# Reshaping a nanobody against nascent polypeptide-associated complex protein

We begin with a nanobody that sits across the helices and strands of our target, nascent polypeptide-associated complex protein.

Here is the target: MFPGMGNVDPKKMQQLMKKLNMNVKGIDAEEVIIRCKDKDIRITRPEIMVTNMMGRDVYQISGQVSESSKGANEDDIKMVMEQTGKDRETVARKLEELNNDLARAIMELKEK

And here is the starting design: EVQLVESGGGLVKPGGSLRLSCAASGFIGSFSQNFWFRQAPGKEREFVSAILLLGIIKYADSVKGRFTISRDNAKNSLYLQMNSLRAEDTAVYYCVTFVYRGTTGFDYWGQGTLVTVSS

Predicted complex (target, then binder):
Amino acid sequence: MFPGMGNVDPKKMQQLMKKLNMNVKGIDAEEVIIRCKDKDIRITRPEIMVTNMMGRDVYQISGQVSESSKGANEDDIKMVMEQTGKDRETVARKLEELNNDLARAIMELKEK
Amino acid sequence: EVQLVESGGGLVKPGGSLRLSCAASGFIGSFSQNFWFRQAPGKEREFVSAILLLGIIKYADSVKGRFTISRDNAKNSLYLQMNSLRAEDTAVYYCVTFVYRGTTGFDYWGQGTLVTVSS
């Protein structure tokens, strides 16, 4: 009967990984934010692995993904502000509520 | 906790074939590296094969061309197809999964499955 097998020391496993010509490291992060033109993508409780391949670091990221819209573009916000006399925050909130329906936002903000 | 269970070991004649399976349960994470190691009686554990990140596959020189590692992510399973078996392949075969949690690496081992190659 063979003796029981314990866990391999993580440093010995990392040395094996280097011997196999692959540099890998983990990153301990709370979140990843990908800033896009029209949205932010947030990845919470991320698992992040970095592999160096031919002098380039390749990042692999997974986790719980969510997106938040950045709302209406600045040109639309400025137009509604000019048409209604409301401040930027009020206009942006209304456009977000109405899914960027400019005509409806102008009408609703003028009523109030 | 990750648990790994190997199966498919047994007695086979030289030149024969066996297919080992490893079923994983528990949370492994998205980016694991999967290994087969083996240990012959009276010897230290030795590397057999791996599927590394980005799908890179490696073999020990002693098994290259005879063994094929594969993985079925949908079934959370790792396989080792062993062809052209030799007496020197006699060993307990272990399935191993390696992951990072932050900057710390962790390895999980199965209990092993015995492969005996004998006339």
């Amino acid at each position: 009967m063979f003796p029981g097998m314990g866990n391999v020391d993580p440093k010995k496993m990392q040395q094996l990984m280097k011997k196999l010509n692959m540099n890998v490291k983990g990153i301990d992060a709370e979140e990843v934010i990908i800033r896009c033109k029209d949205k932010d993508i947030r990845i919470t409780r991320p698992e992040i692995m970095v592999t160096n391949m031919m002098g380039r670091d390749v990042y692999q990221i997974s986790g719980q993904v969510s997106e938040s819209s950045k709302g209406a573009n600045e040109d639309d916000i400025k137009m509604v502000m000019e048409q209604t006399g409301k401040d930027r925050e009020t206009v942006a909130r209304k456009l977000e509520e109405l899914n960027n329906d400019l005509a409806r936002a102008i009408m609703e903000l003028k009523e109030k | 906790e990750v648990q790994l269970v190997e199966s498919g070991g047994g007695l086979v004649k030289p030149g024969g074939s066996l297919r080992l399976s490893c079923a994983a349960s528990g949370f492994i994470g998205s980016f694991s590296q999967n290994f087969w190691f083996r240990q012959a009686p009276g010897k230290e554990r030795e590397f057999v094969s791996a599927i590394l990140l980005l799908g890179i596959i490696k073999y020990a020189d002693s098994v290259k061309g005879r063994f094929t590692i594969s993985r079925d992510n949908a079934k959370n399973s790792l396989y080792l197809q062993m062809n052209s078996l030799r007496a020197e392949d006699t060993a307990v075969y272990y399935c191993v999964t390696f992951v990072y949690r932050g900057t710390t690496g962790f390895d999980y081992w199965g209990q092993g499955t015995l492969v005996t190659v004998s006339s």

Numbering is sequential along each chain, not by antibody convention, and residues are the binder's unless I assign them to the target. Phe35, Phe37, Phe47 and Phe98 cover the target's helical Met13, Leu16, Met17 and Leu20. Phe31, Leu53, Leu54 and Tyr100 lie on the strands, where Ser30 hydrogen-bonds to target Glu47 and Ser62.

All structures and binding outcomes here are computed, not measured. Each variant is built on and compared with the best design so far, which I call the template.

## Thr31 and Leu96

If we introduce threonine in place of Phe31 and leucine in place of Val96, the predicted verdict is impairment. Phe31 spans target Glu47, Met49 and Gln60 through Ser62, while Val96 has no stable contact. The variant cannot be placed reliably, so blaming the lost ring is only an inference.

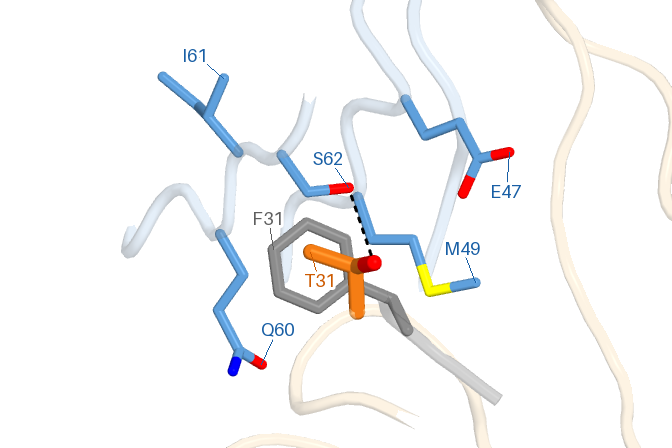
Threonine (orange) in place of Phe31 (gray), with target residues including Glu47, Met49 and Gln60 (blue). Only one of the repeated predictions is pictured each time, with dashes for its possible hydrogen bonds; the description keeps to bonds found in a majority of the models.

## Ala53

In silico, alanine in place of Leu53 should raise affinity. Leucine rests on target Val24 and Met49, which alanine only grazes. The binder shifts: Tyr108 reaches target Gly6, and Tyr100 leaves target Met49. Perhaps less bulk allows better seating. Ala53 enters the template.

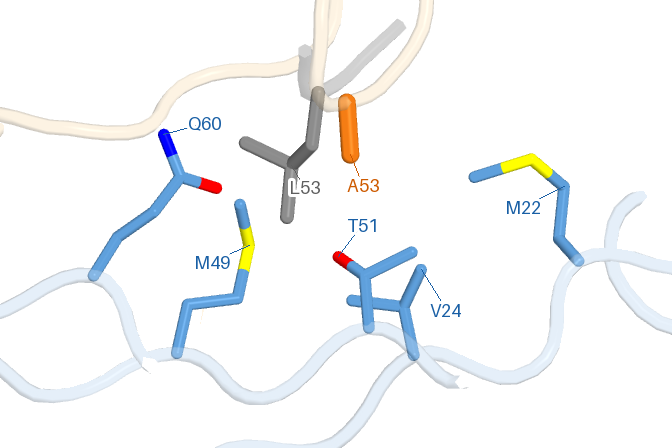
Alanine in place of Leu53, with target Met22, Val24, Met49 and Thr51.

## Tyr54 and Tyr103

Tyrosine in place of both Leu54 and Thr103 renders the binder less potent in the prediction. Tyr103 settles along target Gly26 to Asp28, and Gly102 gains a backbone bond to target Ile27. But position 54 gives up target Thr51 and Gln60, and Ser30 loses its hydrogen bonds, which may outweigh those gains.

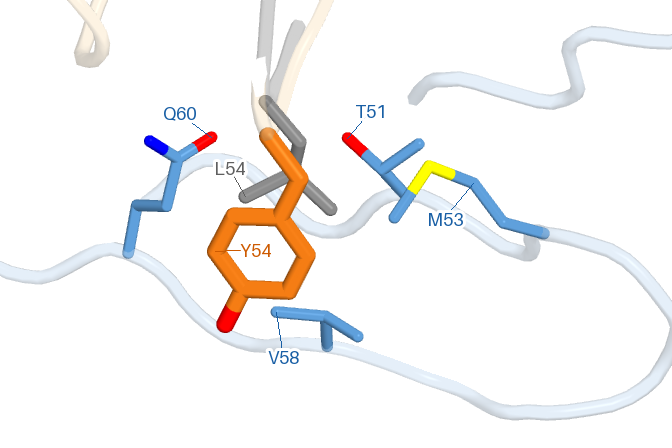
Tyrosine in place of Leu54, with target Thr51, Met53, Val58 and Gln60.

## Asn104

Asparagine in place of Thr104: a probable wash for computed binding. Threonine merely brushes target Asp9 and asparagine finds no lasting partner, so little seems at stake. The template stands.

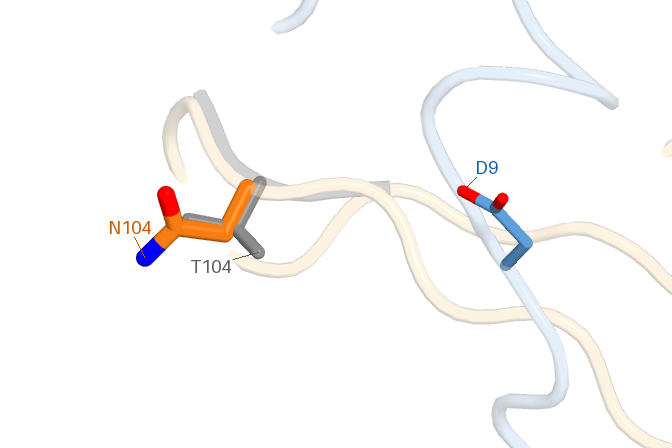
Asparagine in place of Thr104, with target Asp9.

## Leu98

In the modelled complex, leucine in place of Phe98 is an affinity-neutral change. The ring touches target Pro10, Met13, Gln14 and Met17, whereas leucine keeps only Met17. The contacts don't explain this tolerance, though both side chains are hydrophobic. Phe98 stays.

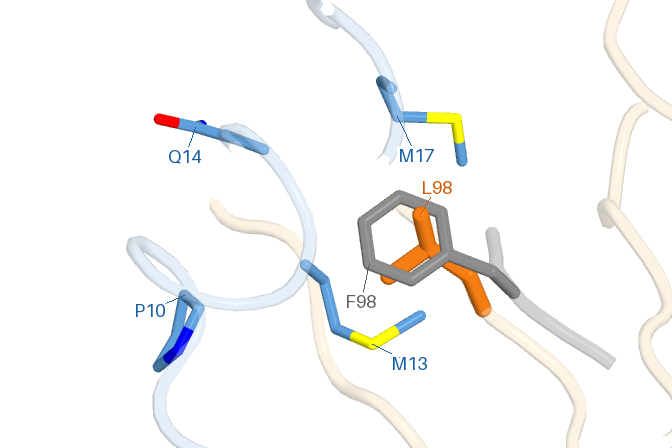
Leucine in place of Phe98, with target Pro10, Met13, Gln14 and Met17.

## Gly53 and Ala107

With glycine in place of Ala53 and alanine in place of Asp107, the predicted verdict is no change. Position 53 remains in faint contact, while position 107 trades packing against target Pro10 for a backbone hydrogen bond with target Val8. Neither change is kept.

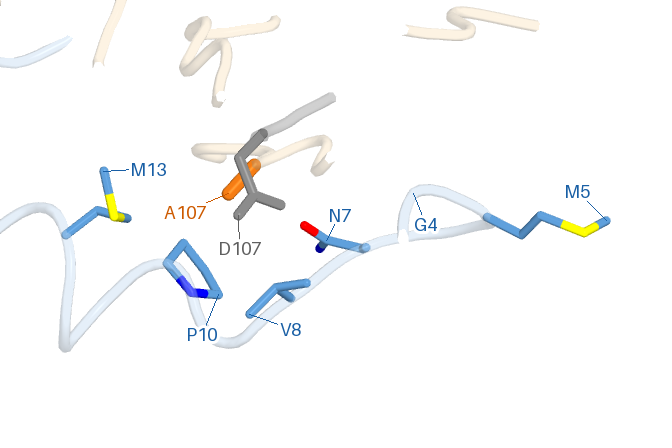
Alanine in place of Asp107, with target Val8, Pro10 and Met13.

## Asn52 and Val107

By calculation, asparagine in place of Leu52 and valine in place of Asp107 should raise affinity. Position 52 keeps target Met22, and valine adds target Met13 to aspartate's contact with Pro10. The binder moves, bringing Glu44 to target Gly4, Trp109 to target Val8 and Arg45 into a backbone bond with target Met5, while Tyr108 leaves target Gly6. A nonpolar side chain plausibly suits proline and methionine better than a charge does, but we cannot separate the changes. Both carry forward.

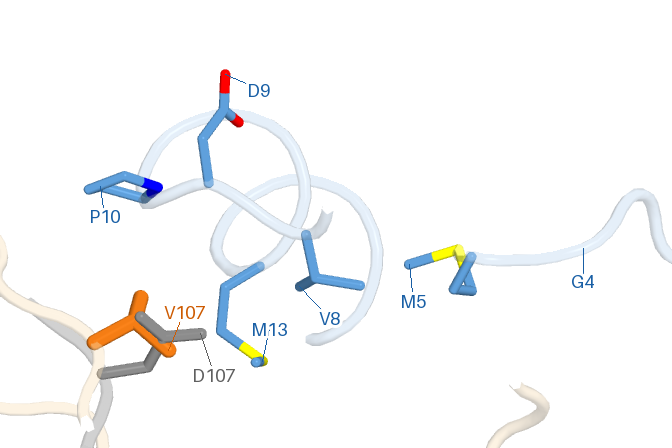
Valine in place of Asp107, with target Met5, Val8, Pro10 and Met13.

## Ile35 and Val58

Isoleucine in place of Phe35 and valine in place of Lys58 leave predicted potency about where it is. Isoleucine holds target Met17 but releases Met13 and Leu16. Valine keeps target Leu20 and Met22, without lysine's hydrogen bond to the Leu20 backbone. Why these losses cost so little is unclear. The template stands.

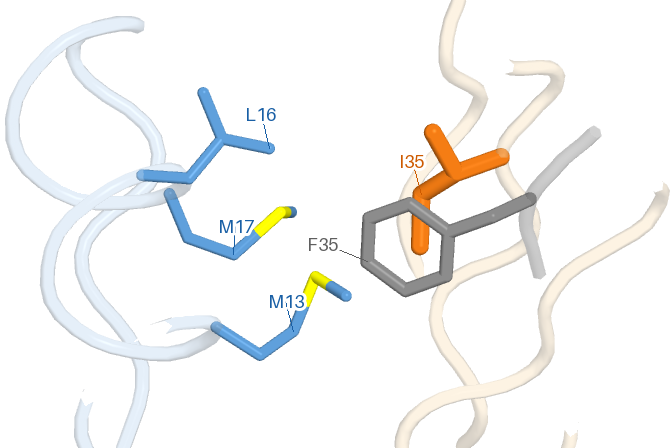
Isoleucine in place of Phe35, with target Met13, Leu16 and Met17.

## Met31 and Leu33

Methionine in place of Phe31 and leucine in place of Gln33: probable impairment of modelled binding. Methionine gains target Ile48 but drops Ile61 and Ser62, and position 33 swaps target Met49 for Val24. Ser30 also loses bonds to target Glu47 and Ser62. The flat ring may help position its neighbour, although either change could be responsible.

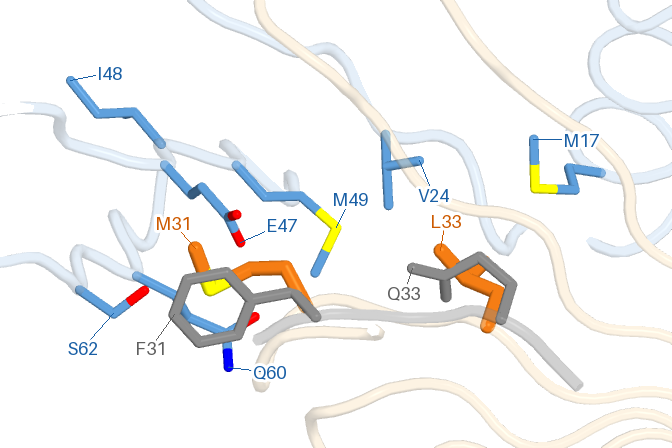
Methionine in place of Phe31 and leucine in place of Gln33, with target Met17, Val24, Glu47 and Met49.

## Arg29 and Gln30

Arginine in place of Gly29 and glutamine in place of Ser30 make an affinity-reducing pair in the prediction. Glycine skims target Glu47, but arginine finds no regular partner. Glutamine only grazes target Gln60, serine's hydrogen bonds vanish, and Phe31 slips off target Glu47 and Met49. Glutamine may be too long to bond as serine does.

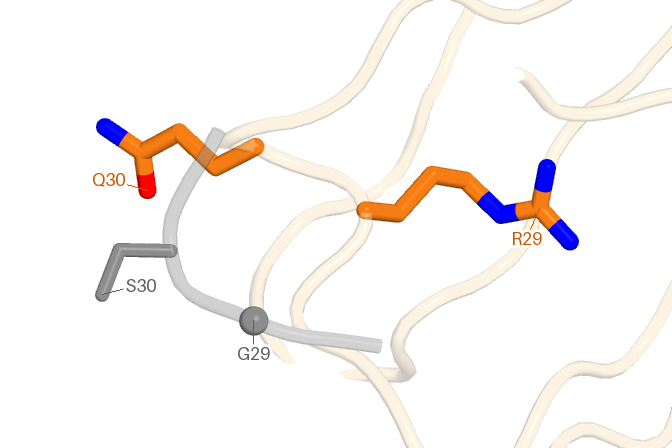
Glutamine in place of Ser30 and arginine in place of Gly29, with the old binder laid onto the new pose.

## Glu35 and Tyr53

If we introduce glutamate in place of Phe35 and tyrosine in place of Ala53, the computed verdict is severe impairment. No trustworthy arrangement emerges. A charge against target Met13, Leu16 and Met17 could be costly, as could a large ring where alanine just reaches target Met49 and Gln60.

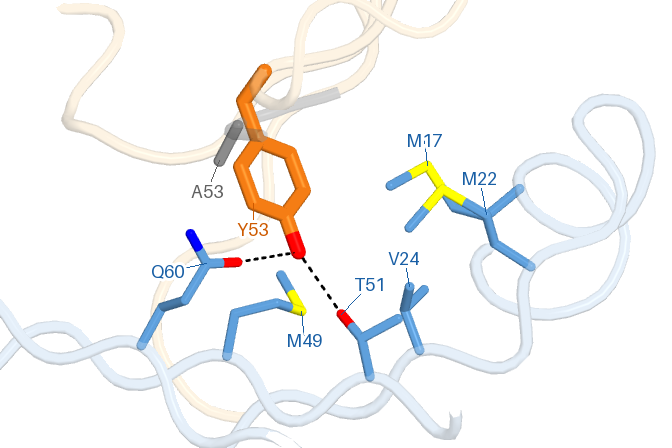
Tyrosine in place of Ala53, with target Val24, Met49, Thr51 and Gln60.

## Tyr31 and Asp54

In silico, tyrosine in place of Phe31 and aspartate in place of Leu54 should lower affinity. Position 31's broad contact dwindles to a light touch on target Met49 and Gln60, and Ser30 loses bonds. Aspartate hydrogen-bonds to target Thr51 and keeps Met53, but leaves target Val58 and Gln60. The new bond apparently cannot repay the lost packing.

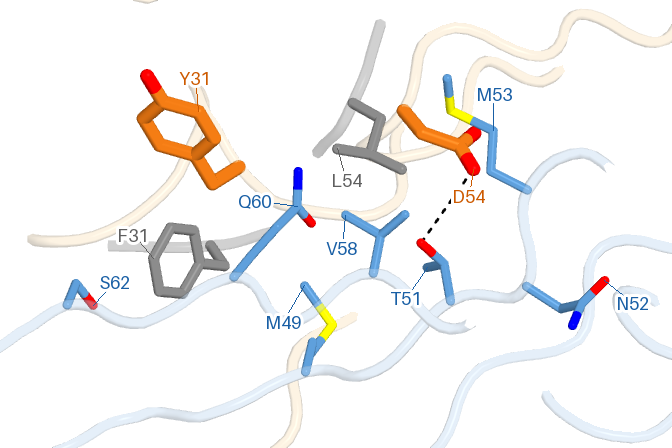
Aspartate in place of Leu54 and tyrosine in place of Phe31, with target Met49, Thr51, Met53 and Gln60.

## Leu31 and Thr105

Leucine in place of Phe31 and threonine in place of Gly105 are predicted to render the binder far less potent. There is no dependable structure to inspect. Leucine may cover the strands less well than the ring, or the loop may need glycine's flexibility where it passes target Pro10.

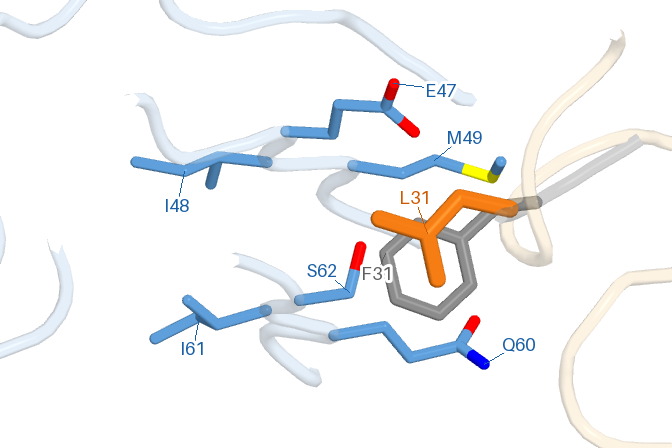
Leucine in place of Phe31, with target Glu47, Met49, Gln60 and Ser62.

## Tyr29 and Ala58

Tyrosine in place of Gly29 and alanine in place of Lys58: probable improvement in computed binding. Position 29 only brushes target Glu47, before and after. Alanine still touches target Leu20, but loses lysine's hydrogen bond and its contact with target Met22. These contacts don't account for the gain. Both changes join the template.

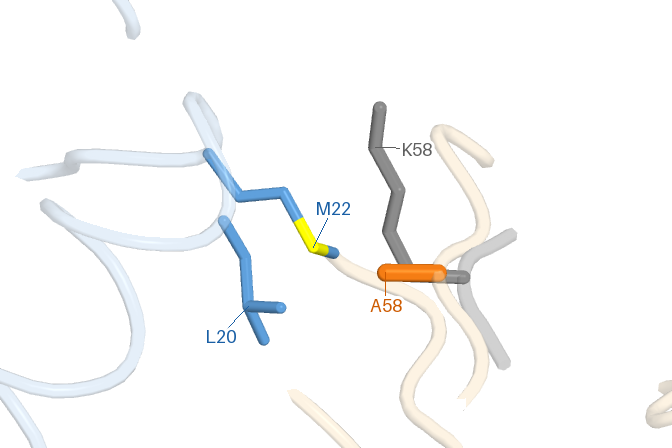
Alanine in place of Lys58, with target Leu20 and Met22.

## Arg98

In the modelled complex, arginine in place of Phe98 is a sharply affinity-reducing change. The ring lies against target Pro10, Met13 and Met17, while arginine scarcely reaches target Met17 and Val24. Val107 leaves target Pro10, and Ser30 loses bonds. Since leucine is tolerated here, I infer that hydrophobicity matters more than aromaticity.

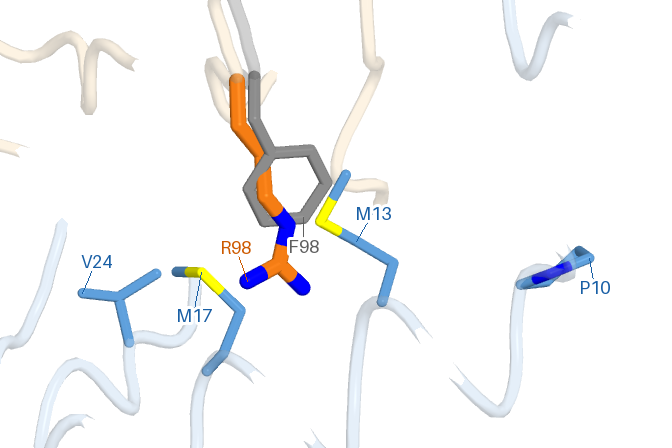
Arginine in place of Phe98, with target Pro10, Met13, Met17 and Val24.

## Lys58 and Phe100

With lysine back in place of Ala58 and phenylalanine in place of Tyr100, the predicted verdict is improvement. Lysine regains target Met22. Phenylalanine stays along target Val24 to Gly26, giving up target Met49 and the hydroxyl's bonds to target Gln14 and the Val24 backbone. Those bonds may barely repay taking the hydroxyl out of water, but neither change is tested alone. Both enter the template.

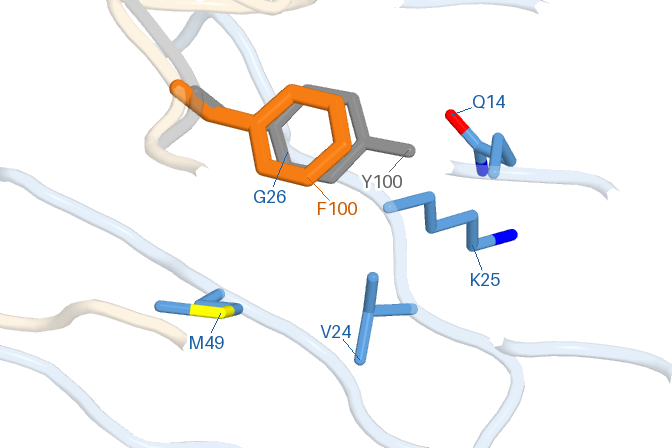
Phenylalanine in place of Tyr100, with target Gln14, Val24, Lys25 and Gly26.

## Ser29 and Tyr100

By calculation, serine in place of Tyr29 and tyrosine in place of Phe100 should lower affinity greatly. Serine turns a faint contact with target Glu47 into a hydrogen bond, and Tyr100 recovers its own bonds. Yet Ser30 loses its side-chain bond to that glutamate, Gln33 leaves target Met49, and Ile56 leaves target Met22. The serines may compete, though the size of the drop is hard to explain.

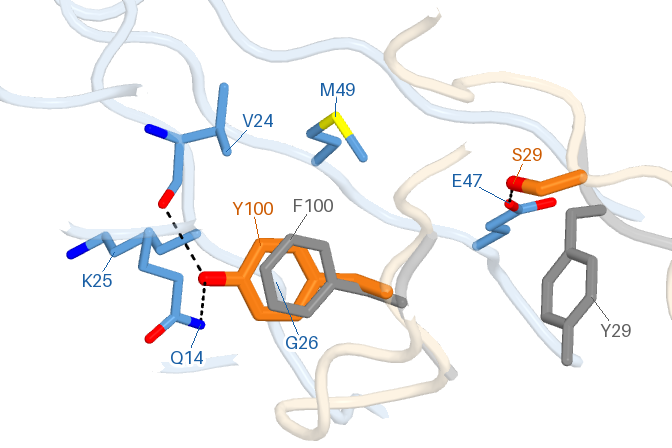
Tyrosine in place of Phe100 and serine in place of Tyr29, with target Gln14, Val24 and Glu47.

## Tyr103

Tyrosine in place of Thr103 renders the binder neither more nor less potent in the prediction. The ring rests on target Ile27 and Asp28, which threonine only skims, with no evident benefit. This hints that Tyr54 is the liability in the earlier pair, although the template differs. Thr103 stays.

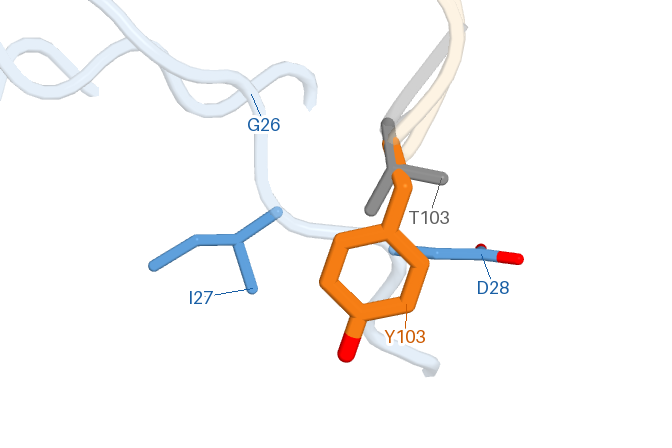
Tyrosine in place of Thr103, with target Gly26, Ile27 and Asp28.

## Gly30

Glycine in place of Ser30: probable impairment of modelled binding. The hydrogen bonds to target Glu47 and Ser62 disappear, and Phe31 loses touch with that glutamate. Because this change comes alone, it supports the idea that serine fastens this loop to the strands.

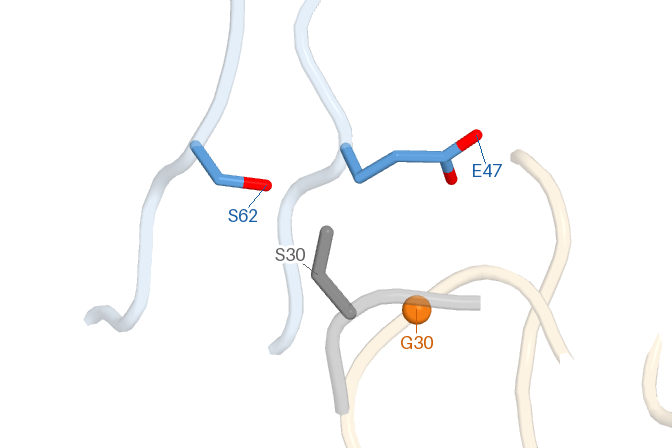
Glycine in place of Ser30, with target Glu47 and Ser62.

## Tyr29, Asn52, Ala53, Phe100 and Val107

Our best design has tyrosine in place of Gly29, asparagine in place of Leu52, alanine in place of Leu53, phenylalanine in place of Tyr100 and valine in place of Asp107. Its predicted binding is far better than the starting design's, with moderate confidence in the interface.

Here is its sequence: EVQLVESGGGLVKPGGSLRLSCAASGFIYSFSQNFWFRQAPGKEREFVSAINALGIIKYADSVKGRFTISRDNAKNSLYLQMNSLRAEDTAVYYCVTFVFRGTTGFVYWGQGTLVTVSS

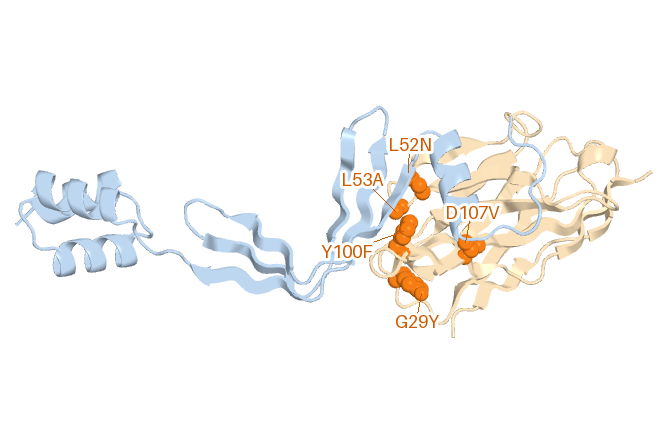
The final complex, target pale blue and binder pale orange, with side chains that differ from the start as orange spheres.

So what does this target want? On its helical patch, the predictions favor hydrophobic cover from Phe35, Phe37, Phe47, Phe98 and Val107, with smaller nonpolar residues tolerated at 35 and 98. On its strands, they favor a short hydrogen-bonding serine at 30, phenylalanine at 31, leucine at 54 and a small residue at 53. Asn52, Ile56 and Lys58 gather around target Met22, and Phe100 lies along target Val24 to Gly26. Remember that the evidence at 29, 31, 35, 52, 54, 58, 100 and 107 comes only from paired changes.

The predictions disfavor arginine at 98 and removing the side chain at 30. More tentatively, they argue against charge at 35 or 54, tyrosine at 53 or 54, and replacing Phe31. Above all, they favor preserving hydrophobic packing and Ser30's bonds over adding hydrogen bonds elsewhere.